Target, a family 3 O-methyltransferase from the Terrabacteria group (possibly a single domain of it): MKARSDALLKPAQARYLEGLLPERDPVARAIEAHARAHGVPIVDPEVGVFLYIAARSAGVRRALEIGTATGYSALWIARALPPEGRLVTIDIDPERQAFARERWQEAGVSERVETRLGPALEVLPTLQGPFDLLFIDAVKQEYRAYLERALPLLQPGAVVLADNVLWKGRIAEGRRDAETEALRAFNAFVTRHPRLTALLLPIGDGLLYAIVH

Starting antibody Fv, with heavy (H:) and light (L:) chains each numbered sequentially and target residues left unprefixed: VH: DVQLQESGPSLVKPSQTLSLTCSVTGDSITRNLWSWIRKFPGNRLEYMGYVAYDGKTRYNPSLKSRISITRDTSKNQYYLDLNSVTTEDTATYYCANFSLNYWGQGTLVTVSA VL: DIVLTQSPATLSVTPGNSVSLSCRASQSVEVLLHWYQQKSHESPRLLIKAASTLESGIPSRFSGSGSGTDFTLSINSVETEDFGMYFCQQNFNRPKTFGGGTKLEIK

The two are predicted to dock like this:
């Protein structure tokens, strides 16, 4: 049924769904335009909307993000938070975080976002929980390690999300590159983990959606 | 509240290095990104560059290899060095945070023989 | 570099009247355009961020509009404290660039 070779959705179906996405504010559109102009990766707009809905539905107050990039996903998560809510976002690149911080300031959410600079596996041990949302979107080979080190910081009922879990469809092919193999291992790990109830959603490039017990 | 203040000489001779200090209070310079901007006679503003959280820098290409921005985290200060100045470098120099919503008072530097 | 062209260079206005200042970008900056006021012997003051969002503490007689390449700062019922220089500034591409300014003066 979803095993058709030309994608999870036919092109017309994908365009139809894209046309129904909520109107994005001007700052979100500016990040999207910048990404197209400079070839920088961001989550698909539908994943951004999903992050907002998931965070609002779970009443998220303290979120953790691994992979700030240009600040697009953080913008969606930060908008879902109450005024006193906080997002901690980690990236190794100070220039990307500077661009992101400007966007958050323009969007009026900068006070809700705390940046941490450094390799995520070095930053995670310095954080204190509890967090009620985790979003993973950084080095693909490190996804399992991110989750393992972040899991003690998550409270029961926390939402876990990870982008790119289908990796352009490569997950289901015979590819043996390091990123594809690491994401296969991550997908098996999270779906078998005794503390998680997990589902891989076929939106964007595949999105992990899980709840911590 | 974050406050910034520039200090340094008001007169520099051509071919020398223009050196300025920005003193920051109300925040640690290791927690933000910090900028230098200058305003020429005739009201033209130029963004010169910044120093990031980890000490890395990014400069306006128009300044090529003449500019250096450094910091001293123990003094909570960051610095501008502009090499090989000419009279065209006469300007009011400002330090500011990266988002440009907190500025120093500005200091006029004249390049003259 | 993105060039910002402000017009007019000088705008004379009687207090109580309204004015509009123009900023045009050499390529799209989306909404990532900001407006600053600078009075004599003072530092620039942020008025409007992201084309139309008023900075905290700025009087509501200031407003901004536009996107892409054409932007406008409007001052409704100019007060004597509003005279000075106005600059636009873009954050879309590095390096950050400023417009040449508009001088708002009495008369």
């Amino acid at each position: 049924m979803k095993a058709r070779s030309d994608a999870l959705l036919k092109p017309a179906q994908a365009r139809y769904l894209e046309g129904l996405l909520p109107e994005r504010d001007p700052v979100a559109r500016a990040i999207e335009a910048h990404a197209r102009a400079h070839g920088v990766p961001i989550v698909d707009p539908e994943v951004g909307v999903f992050l907002y809905i998931a965070a609002r539905s779970a009443g998220v107050r303290r979120a953790l993000e691994i992979g700030t990039a240009t600040g697009y996903s953080a913008l969606w998560i930060a908008r879902a938070l109450p005024p006193e809510g906080r997002l901690v976002t980690i990236d190794i690149d100070p220039e990307r975080q500077a661009f992101a911080r400007e966007r958050w300031q323009e969007a009026g959410v900068s006070e809700r976002v705390e940046t941490r600079l450094g390799p995520a596996l070095e930053v995670l041990p310095t954080l204190q929980g509890p967090f009620d949302l985790l979003f993973i979107d950084a080095v693909k080979q490190e996804y399992r390690a991110y989750l393992e080190r972040a899991l003690p910081l998550l409270q029961p009922g926390a939402v876990v999300l990870a982008d790119n879990v289908l990796w352009k469809g490569r997950i289901a092919e015979g590819r043996r590159d390091a990123e594809t193999e690491a994401l296969r291992a991550f997908n098996a790990f999270v779906t078998r983990h005794p503390r998680l109830t997990a589902l891989l959603l076929p939106i964007g490039d595949g999105l992990l959606y899980a709840i911590v017990h | 509240d974050v406050q910034l203040q520039e200090s340094g000489p008001s007169l520099v001779k051509p071919s020398q290095t223009l050196s300025l200090t920005c003193s920051v209070t109300g925040d640690s310079i290791t927690r933000n990104l910090w900028s230098w901007i200058r305003k020429f006679p005739g009201n033209r503003l130029e963004y010169m560059g910044y120093v990031a959280y980890d000490g890395k820098t990014r400069y306006n290409p128009s300044l090529k290899s003449r500019i250096s921005i450094t910091r001293d985290t123990s003094k909570n200060q960051y610095y501008l060095d502009l090499n090989s100045v000419t009279t065209e470098d006469t300007a009011t120099y400002y330090c500011a945070n990266f988002s440009l919503n907190y500025w120093g008072q500005g200091t006029l530097v004249t390049v003259s023989a | 570099d993105i060039v910002l062209t402000q017009s007019p260079a000088t705008l004379s206005v009687t207090p109580g009247n309204s004015v509009s200042l123009s900023c045009r970008a050499s390529q799209s900056v989306e909404v990532l355009l900001h407006w600053y006021q600078q009075k004599s012997h003072e530092s620039p003051r942020l008025l409007i961020k992201a084309a139309s969002t008023l900075e905290s503490g700025i009087p509501s007689r200031f407003s901004g509009s536009g996107s892409g390449t054409d932007f406008t700062l409007s001052i409704n019922s100019v007060e004597t404290e509003d005279f000075g220089m106005y600059f636009c500034q873009q954050n879309f591409n590095r390096p950050k660039t400023f417009g040449g300014g508009t001088k708002l003066e009495i008369k």

All structures here, and every gain, loss or lack of change, were computed rather than measured.

The first design carried H:p.Leu33Met/H:p.Tyr50Lys/H:p.Ser99Asn/L:p.Lys96Asn. In the starting template, H:Leu33 rested against the target's Ala98, H:Tyr50 grazed Glu95, H:Ser99 hydrogen-bonded to Gln105, and L:Lys96 formed a salt bridge with Glu102. This design was a much poorer predicted binder, and it could not be placed reliably on the target. Losing the salt bridge was one plausible cause, but the effects of the four mutations could not be separated.

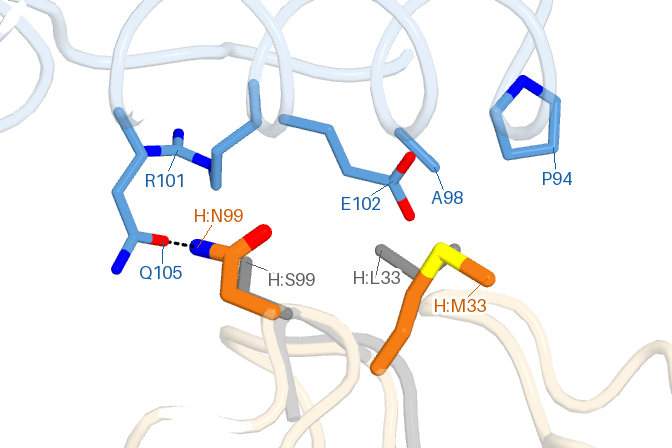
H:p.Leu33Met and H:p.Ser99Asn near target Pro94, Ala98, Arg101, Glu102 and Gln105, with old side chains in gray, new ones in orange and target residues in blue. Only one of the repeated predictions is pictured each time, with dashes for its possible hydrogen bonds; the text goes by what most predictions agree on, which may be fewer bonds.

L:p.Lys96Phe changed only the CDR-L3 lysine that paired with Glu102. The modelled interface deteriorated sharply, leaving no dependable binding geometry. A phenyl ring offers a carboxylate neither a countercharge nor a hydrogen bond donor. Since both designs lacking this lysine fared badly, its positive charge probably helped to anchor the Fv.

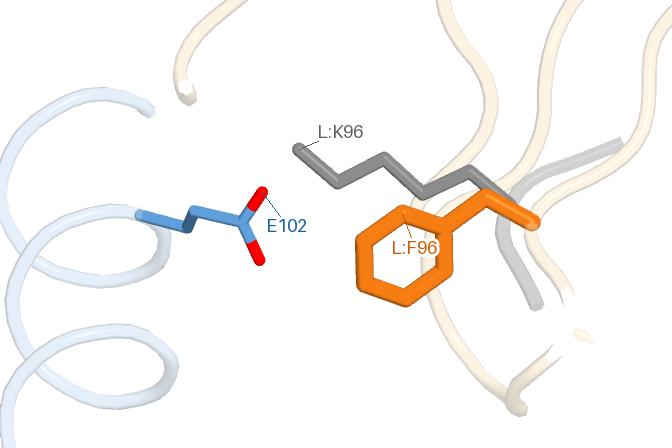
L:p.Lys96Phe beside target Glu102, with the variant laid onto the earlier design's pose.

In H:p.Asp54Glu/L:p.Leu32Tyr, the CDR-H2 aspartate had only brushed Pro94, whereas the CDR-L1 leucine had nestled against Ala30 and Arg103. The pair ranked far lower than the template, and its position on the target was uncertain. Both mutations enlarged a side chain. A tyrosine may have been too bulky for the space between helices that leucine filled, although the longer acid could also have contributed.

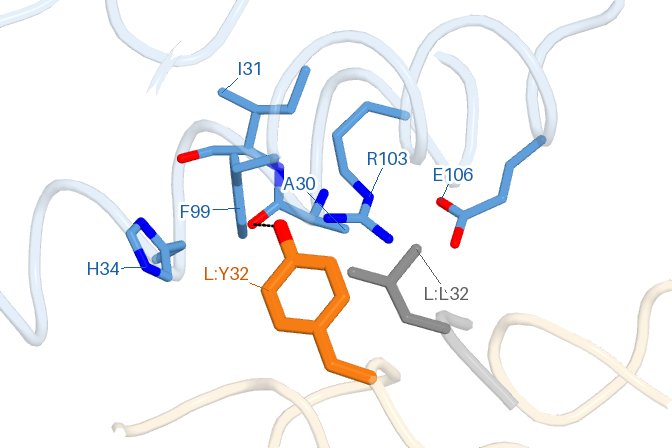
L:p.Leu32Tyr among target Ala30, Ile31, His34, Phe99, Arg103 and Glu106.

Next came H:p.Leu33Phe/H:p.Tyr53Phe/H:p.Phe98Tyr/L:p.Val31Asp. H:Leu33 had lain against Ala98, H:Tyr53 against Pro94 and Leu117, H:Phe98 against Ala98 and Glu102, and L:Val31 against Pro26. The design was predicted to bind much worse and yielded no trustworthy arrangement of the complex. It added bulk at both positions facing Ala98 and put a charge beside a nonpolar proline. Either might have been costly, but neither was tested alone.

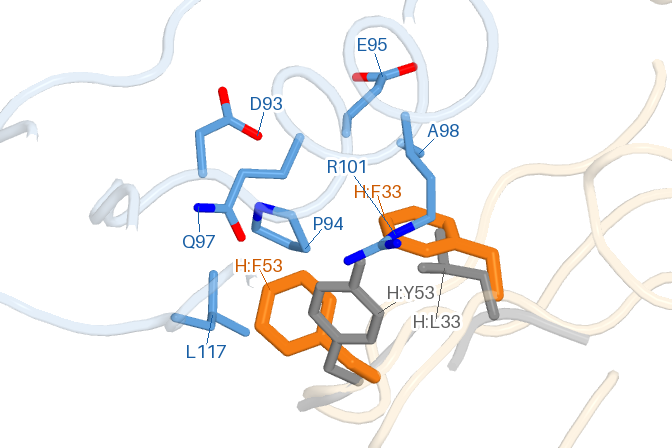
H:p.Tyr53Phe and H:p.Leu33Phe near target Asp93, Pro94, Glu95, Gln97, Ala98, Arg101 and Leu117, with the variant laid onto the earlier design's pose.

H:p.Phe98Ile replaced the CDR-H3 ring that lay over Ala98 and Glu102 with a branched aliphatic side chain. The modelled interface improved greatly, and this design became the template. Isoleucine kept both contacts and also reached Arg101. Around it, H:Asn32 and the backbone of H:Arg31 gained hydrogen bonds to Arg101, and H:Tyr53 gained one to Gln97, while H:Ser99 lost its bond to Gln105. The smaller side chain probably let the heavy chain settle more closely against this helix, which would also fit the poor showing of the design with tyrosine here.

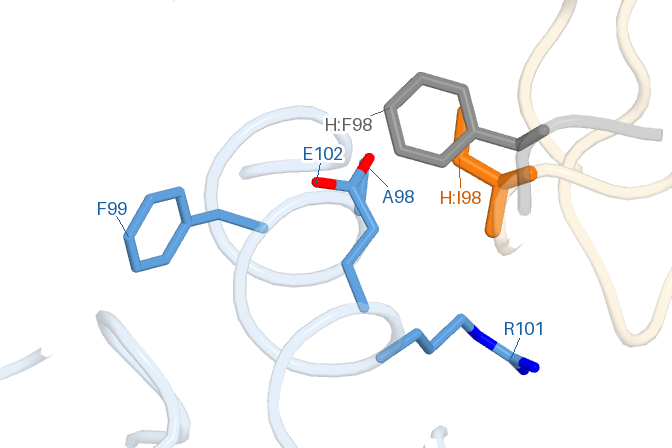
H:p.Phe98Ile with target Ala98, Phe99, Arg101 and Glu102.

H:p.Ser99Ala removed the hydroxyl from the neighbouring serine, which now simply leaned on Gln105. The design ranked about level with the template and was not adopted. Alanine preserved the contact, although elsewhere the backbone of L:Asn91 lost a hydrogen bond to Arg103. With the serine no longer bonded to Gln105, its hydroxyl was apparently dispensable.

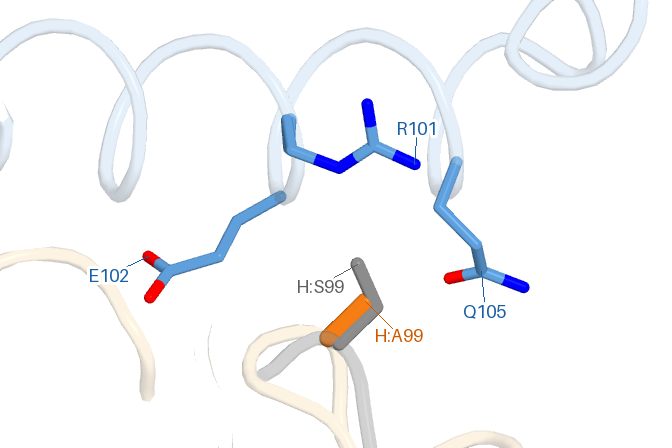
H:p.Ser99Ala with target Arg101, Glu102 and Gln105.

The following design combined H:p.Arg31Ser/L:p.Glu30Phe/L:p.His34Tyr/L:p.Arg94Lys. H:Arg31 had bonded to Arg101 through its backbone, L:Glu30 had touched Ala30 and Ala33, L:His34 had hydrogen-bonded to Glu106, and L:Arg94 had formed salt bridges with Glu95 and Glu102. It underperformed heavily in silico. H:Ser31 made no lasting contact, L:Phe30 kept only Ala33, and L:Tyr34 bonded to Arg103 as well as Glu106. L:Lys94 reached Glu95 but not Glu102. The light chain picked up contacts with Phe99 and Ala37, while the heavy chain lost others with Arg101, Pro94 and Glu95. Arginine's broad guanidinium group may span the glutamates better than lysine's amine, though the other mutations clouded that inference.

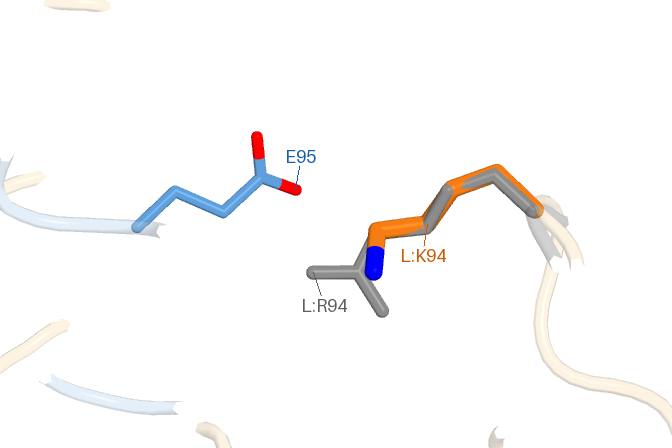
L:p.Arg94Lys beside target Glu95, with the old binder laid onto the new pose.

H:p.Ser99Arg put a long cation in place of the small residue resting on Gln105. Predicted binding was far worse, and no reliable pose emerged. Arginine may have crowded the helix or been repelled by the nearby Arg101. Together with the tolerated alanine and the asparagine in the first design, this suggested a position with little spare room.

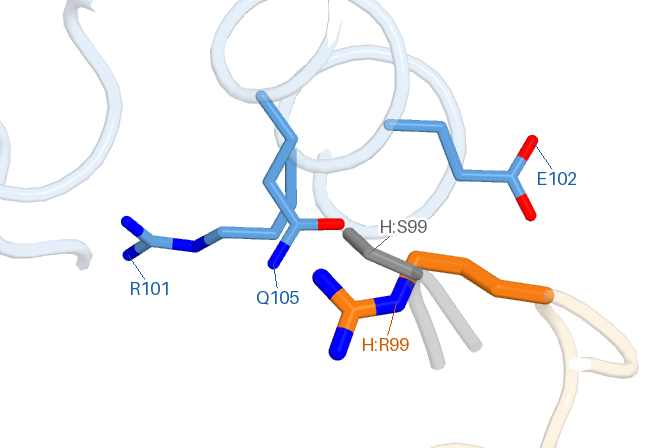
H:p.Ser99Arg with target Arg101, Glu102 and Gln105.

L:p.Arg94Met exchanged the CDR-L3 arginine bridging Glu95 and Glu102 for a long, uncharged residue. This single mutation made a much poorer predicted binder, whose placement was unresolved. Methionine retains much of the reach but cannot form salt bridges, so the charge probably mattered. The earlier lysine design hinted that the shape of the charged group mattered too.

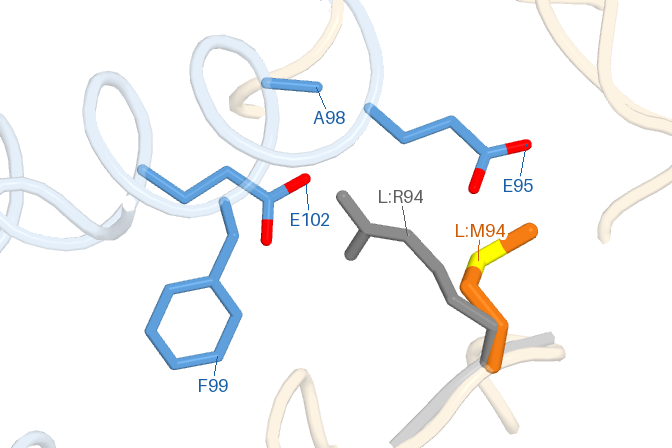
L:p.Arg94Met with target Glu95, Ala98, Phe99 and Glu102.

L:p.Asn91Asp altered a CDR-L3 residue that hydrogen-bonded to Glu106 and, through its backbone, to Arg103. The design ranked far lower. Aspartate formed a salt bridge with Arg103 but sat close to the like charges of Glu102 and Glu106. The light chain gained contacts with Phe99, Ala37 and His38, while the heavy chain lost its hydrogen bonds to Arg101 and the contact of H:Ala52 with Pro94. Because asparagine and aspartate are nearly the same size, repulsion was the likely cause, outweighing the new ion pair.

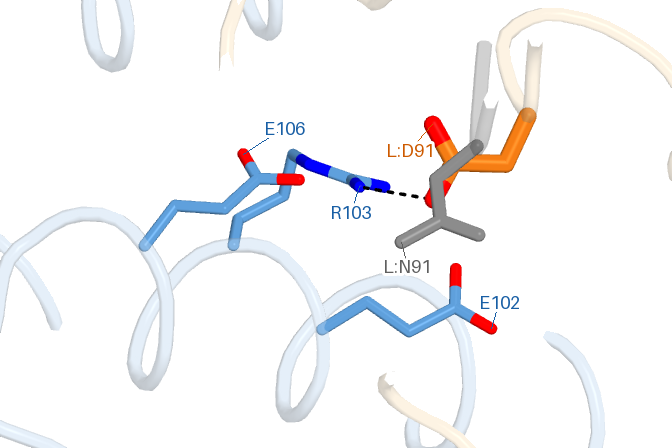
L:p.Asn91Asp with target Glu102, Arg103 and Glu106.

Another design introduced H:p.Tyr53Ser/H:p.Ser99Ala/L:p.Val31Ala/L:p.Asn93Glu. H:Tyr53 had hydrogen-bonded to Gln97 and Thr115 and lain against Leu117. H:Ser99 had touched Gln105, L:Val31 had touched Pro26, and L:Asn93 had bonded to His38. The combination outperformed the template in silico, and all four mutations were carried forward. H:Ser53 and L:Ala31 only skimmed Leu117 and Pro26, respectively, while H:Ala99 kept its contact and L:Glu93 kept the bond to His38. H:Leu33 gained a contact with Pro94, and L:Asn91 lost its bond to Glu106. These contacts did not readily explain the gain. Only the alanine at H:99 had been tested alone, with no clear effect.

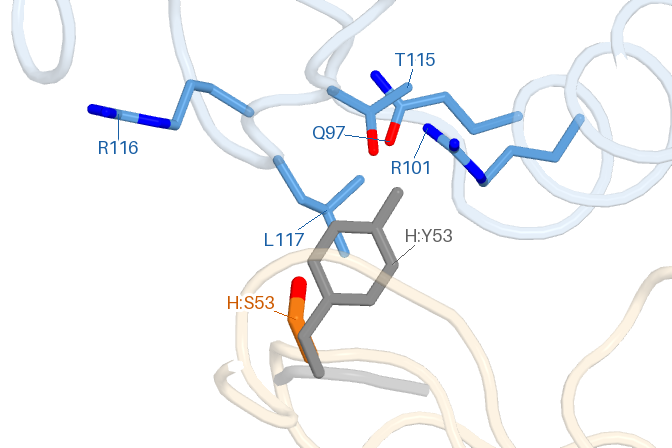
H:p.Tyr53Ser with target Gln97, Arg101, Thr115, Arg116 and Leu117.

H:p.Tyr50Val/L:p.Lys49Thr shortened a side chain in each chain. H:Tyr50 had by now been hydrogen-bonding to Glu95 and covering Ala98. L:Lys49, a framework residue, had bonded to the backbone of Gln105 and lain along Gln105 and Glu106. The modelled interface deteriorated severely, with no credible docking of the Fv. Valine lacks the tyrosine's hydroxyl and threonine lacks the lysine's reach and charge, so either loss could have been responsible.

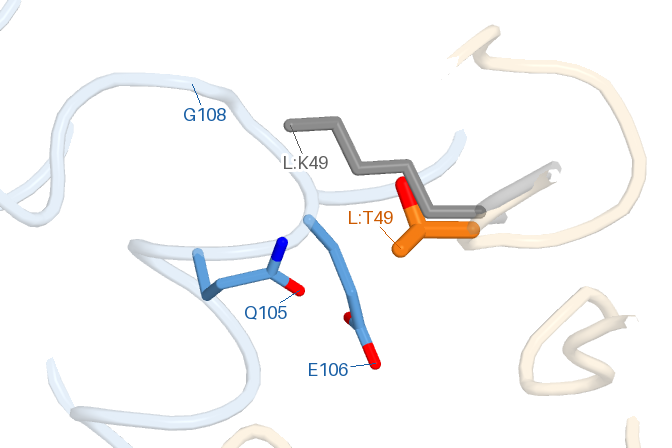
L:p.Lys49Thr near target Gln105, Glu106 and Gly108, with the variant laid onto the earlier design's pose.

H:p.Arg31Ser/L:p.Asn91Ser revisited two positions. In the current template, H:Arg31 formed a salt bridge with Glu114 and a backbone hydrogen bond with Thr115, but lay near the like-charged Arg116. L:Asn91 retained only its backbone bond to Arg103. The pair was predicted to bind better and became the template. H:Ser31 made just glancing contact with Arg101 and Thr115. L:Ser91 kept the backbone bond and added side-chain hydrogen bonds to Arg103 and Glu106, while L:Lys96 drew closer against Glu102. A small hydroxyl can both donate and accept hydrogen bonds, which plausibly suited this mixed-charge site. Relief of the repulsion from Arg116 may also have helped, so neither mutation could take sole credit.

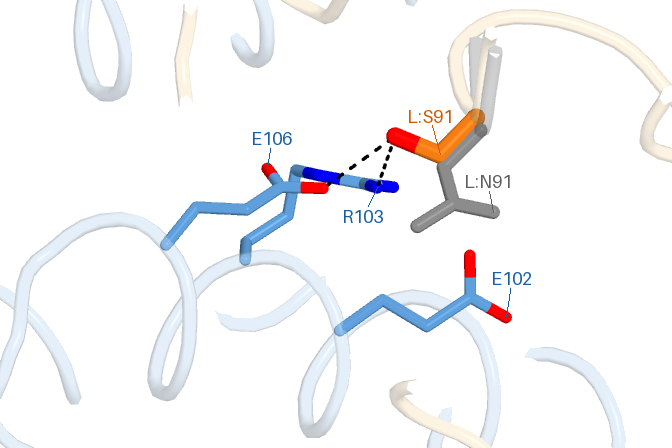
L:p.Asn91Ser with target Glu102, Arg103 and Glu106.

The next set was H:p.Ser53Asn/L:p.Glu55Phe/L:p.Ser91Gln/L:p.Phe92Arg. H:Ser53 and L:Glu55 had been only marginally in contact with Leu117 and Gln105, respectively. L:Ser91 had bonded to Arg103 and Glu106, and L:Phe92 had rested on Ala33 and His34. This design underperformed by a wide margin in silico and found no convincing position on the target. Glutamine may have been too long for the serine's site, and arginine a poor substitute for an aromatic surface, but the causes remained entangled.

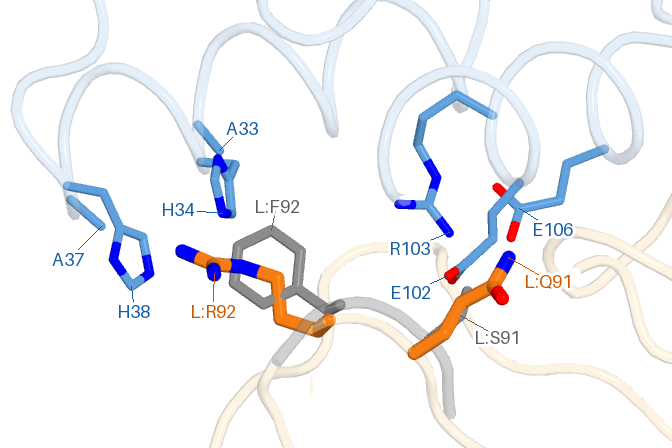
L:p.Ser91Gln and L:p.Phe92Arg near target Ala33, His34, Ala37, His38, Glu102, Arg103 and Glu106, with the variant laid onto the earlier design's pose.

L:p.Lys49Gln changed the framework lysine that bonded to the backbone of Gln105 and lay against Glu106. It ranked far lower than the template. Glutamine preserved the backbone bond but rested on Gln105 instead of Glu106. The hydrogen bond alone was therefore insufficient. A long, positive side chain near the acidic Glu106 probably mattered, in keeping with the earlier threonine design.

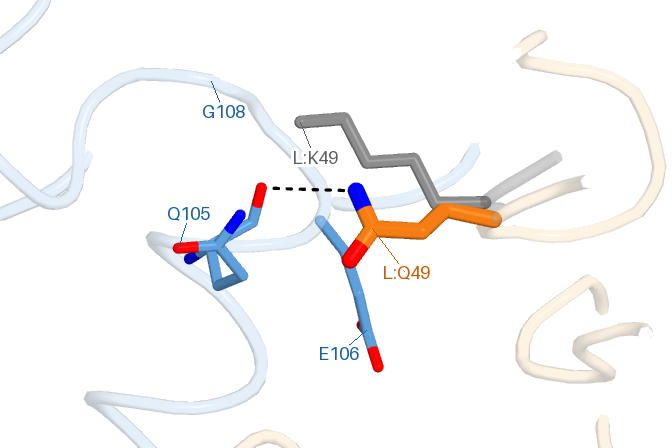
L:p.Lys49Gln with target Gln105, Glu106 and Gly108.

The best design overall thus carried H:p.Arg31Ser/H:p.Tyr53Ser/H:p.Phe98Ile/H:p.Ser99Ala/L:p.Val31Ala/L:p.Asn91Ser/L:p.Asn93Glu. It was a far better predicted binder than the starting Fv, and its interface was modelled with confidence.

Its sequences were: VH: DVQLQESGPSLVKPSQTLSLTCSVTGDSITSNLWSWIRKFPGNRLEYMGYVASDGKTRYNPSLKSRISITRDTSKNQYYLDLNSVTTEDTATYYCANIALNYWGQGTLVTVSA VL: DIVLTQSPATLSVTPGNSVSLSCRASQSVEALLHWYQQKSHESPRLLIKAASTLESGIPSRFSGSGSGTDFTLSINSVETEDFGMYFCQQSFERPKTFGGGTKLEIK

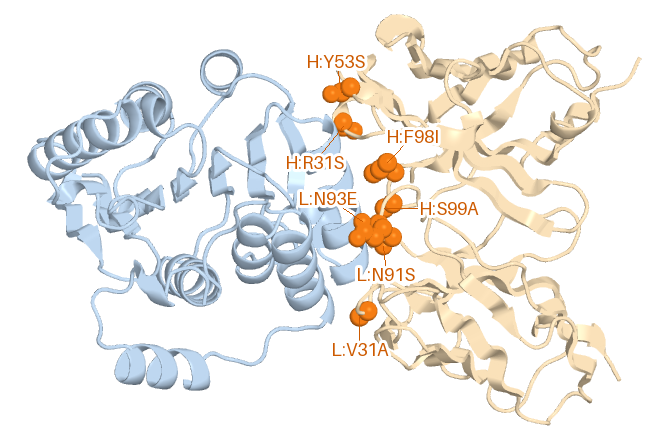
The whole final complex, with the target in pale blue, the binder in pale orange and the side chains that differ from the start as orange spheres.

The predictions favored a binder that met the acidic face of the helix running from Pro94 to Glu106 with well-placed cations. L:Arg94 paired with Glu95 and Glu102, L:Lys96 with Glu102, and H:Arg58 with Glu95, while L:Lys49 lay beside Glu106. Neutral polar groups completed this network: H:Tyr50 at Glu95, H:Asn32 at Arg101, H:Asn101 at Gln105, L:His34 at Glu106, and a small serine at L:91 between Arg103 and Glu106.

Close to the helix, the predictions preferred compact side chains, most clearly isoleucine over phenylalanine at H:98, with H:Leu33 beside it on Ala98 and alanine or serine at H:99. On the target's other helical stretch, the best design kept L:Leu32 against Ala30 and L:Phe92 against Ala33 and His34, with L:Glu93 bonded to His38. The changes most clearly disfavored were removing the positive charge at L:49, L:94 or L:96, placing an acid at L:91, and putting a large cation at H:99. Added bulk at H:33 or L:32 also looked unfavorable, though it was only seen alongside other mutations.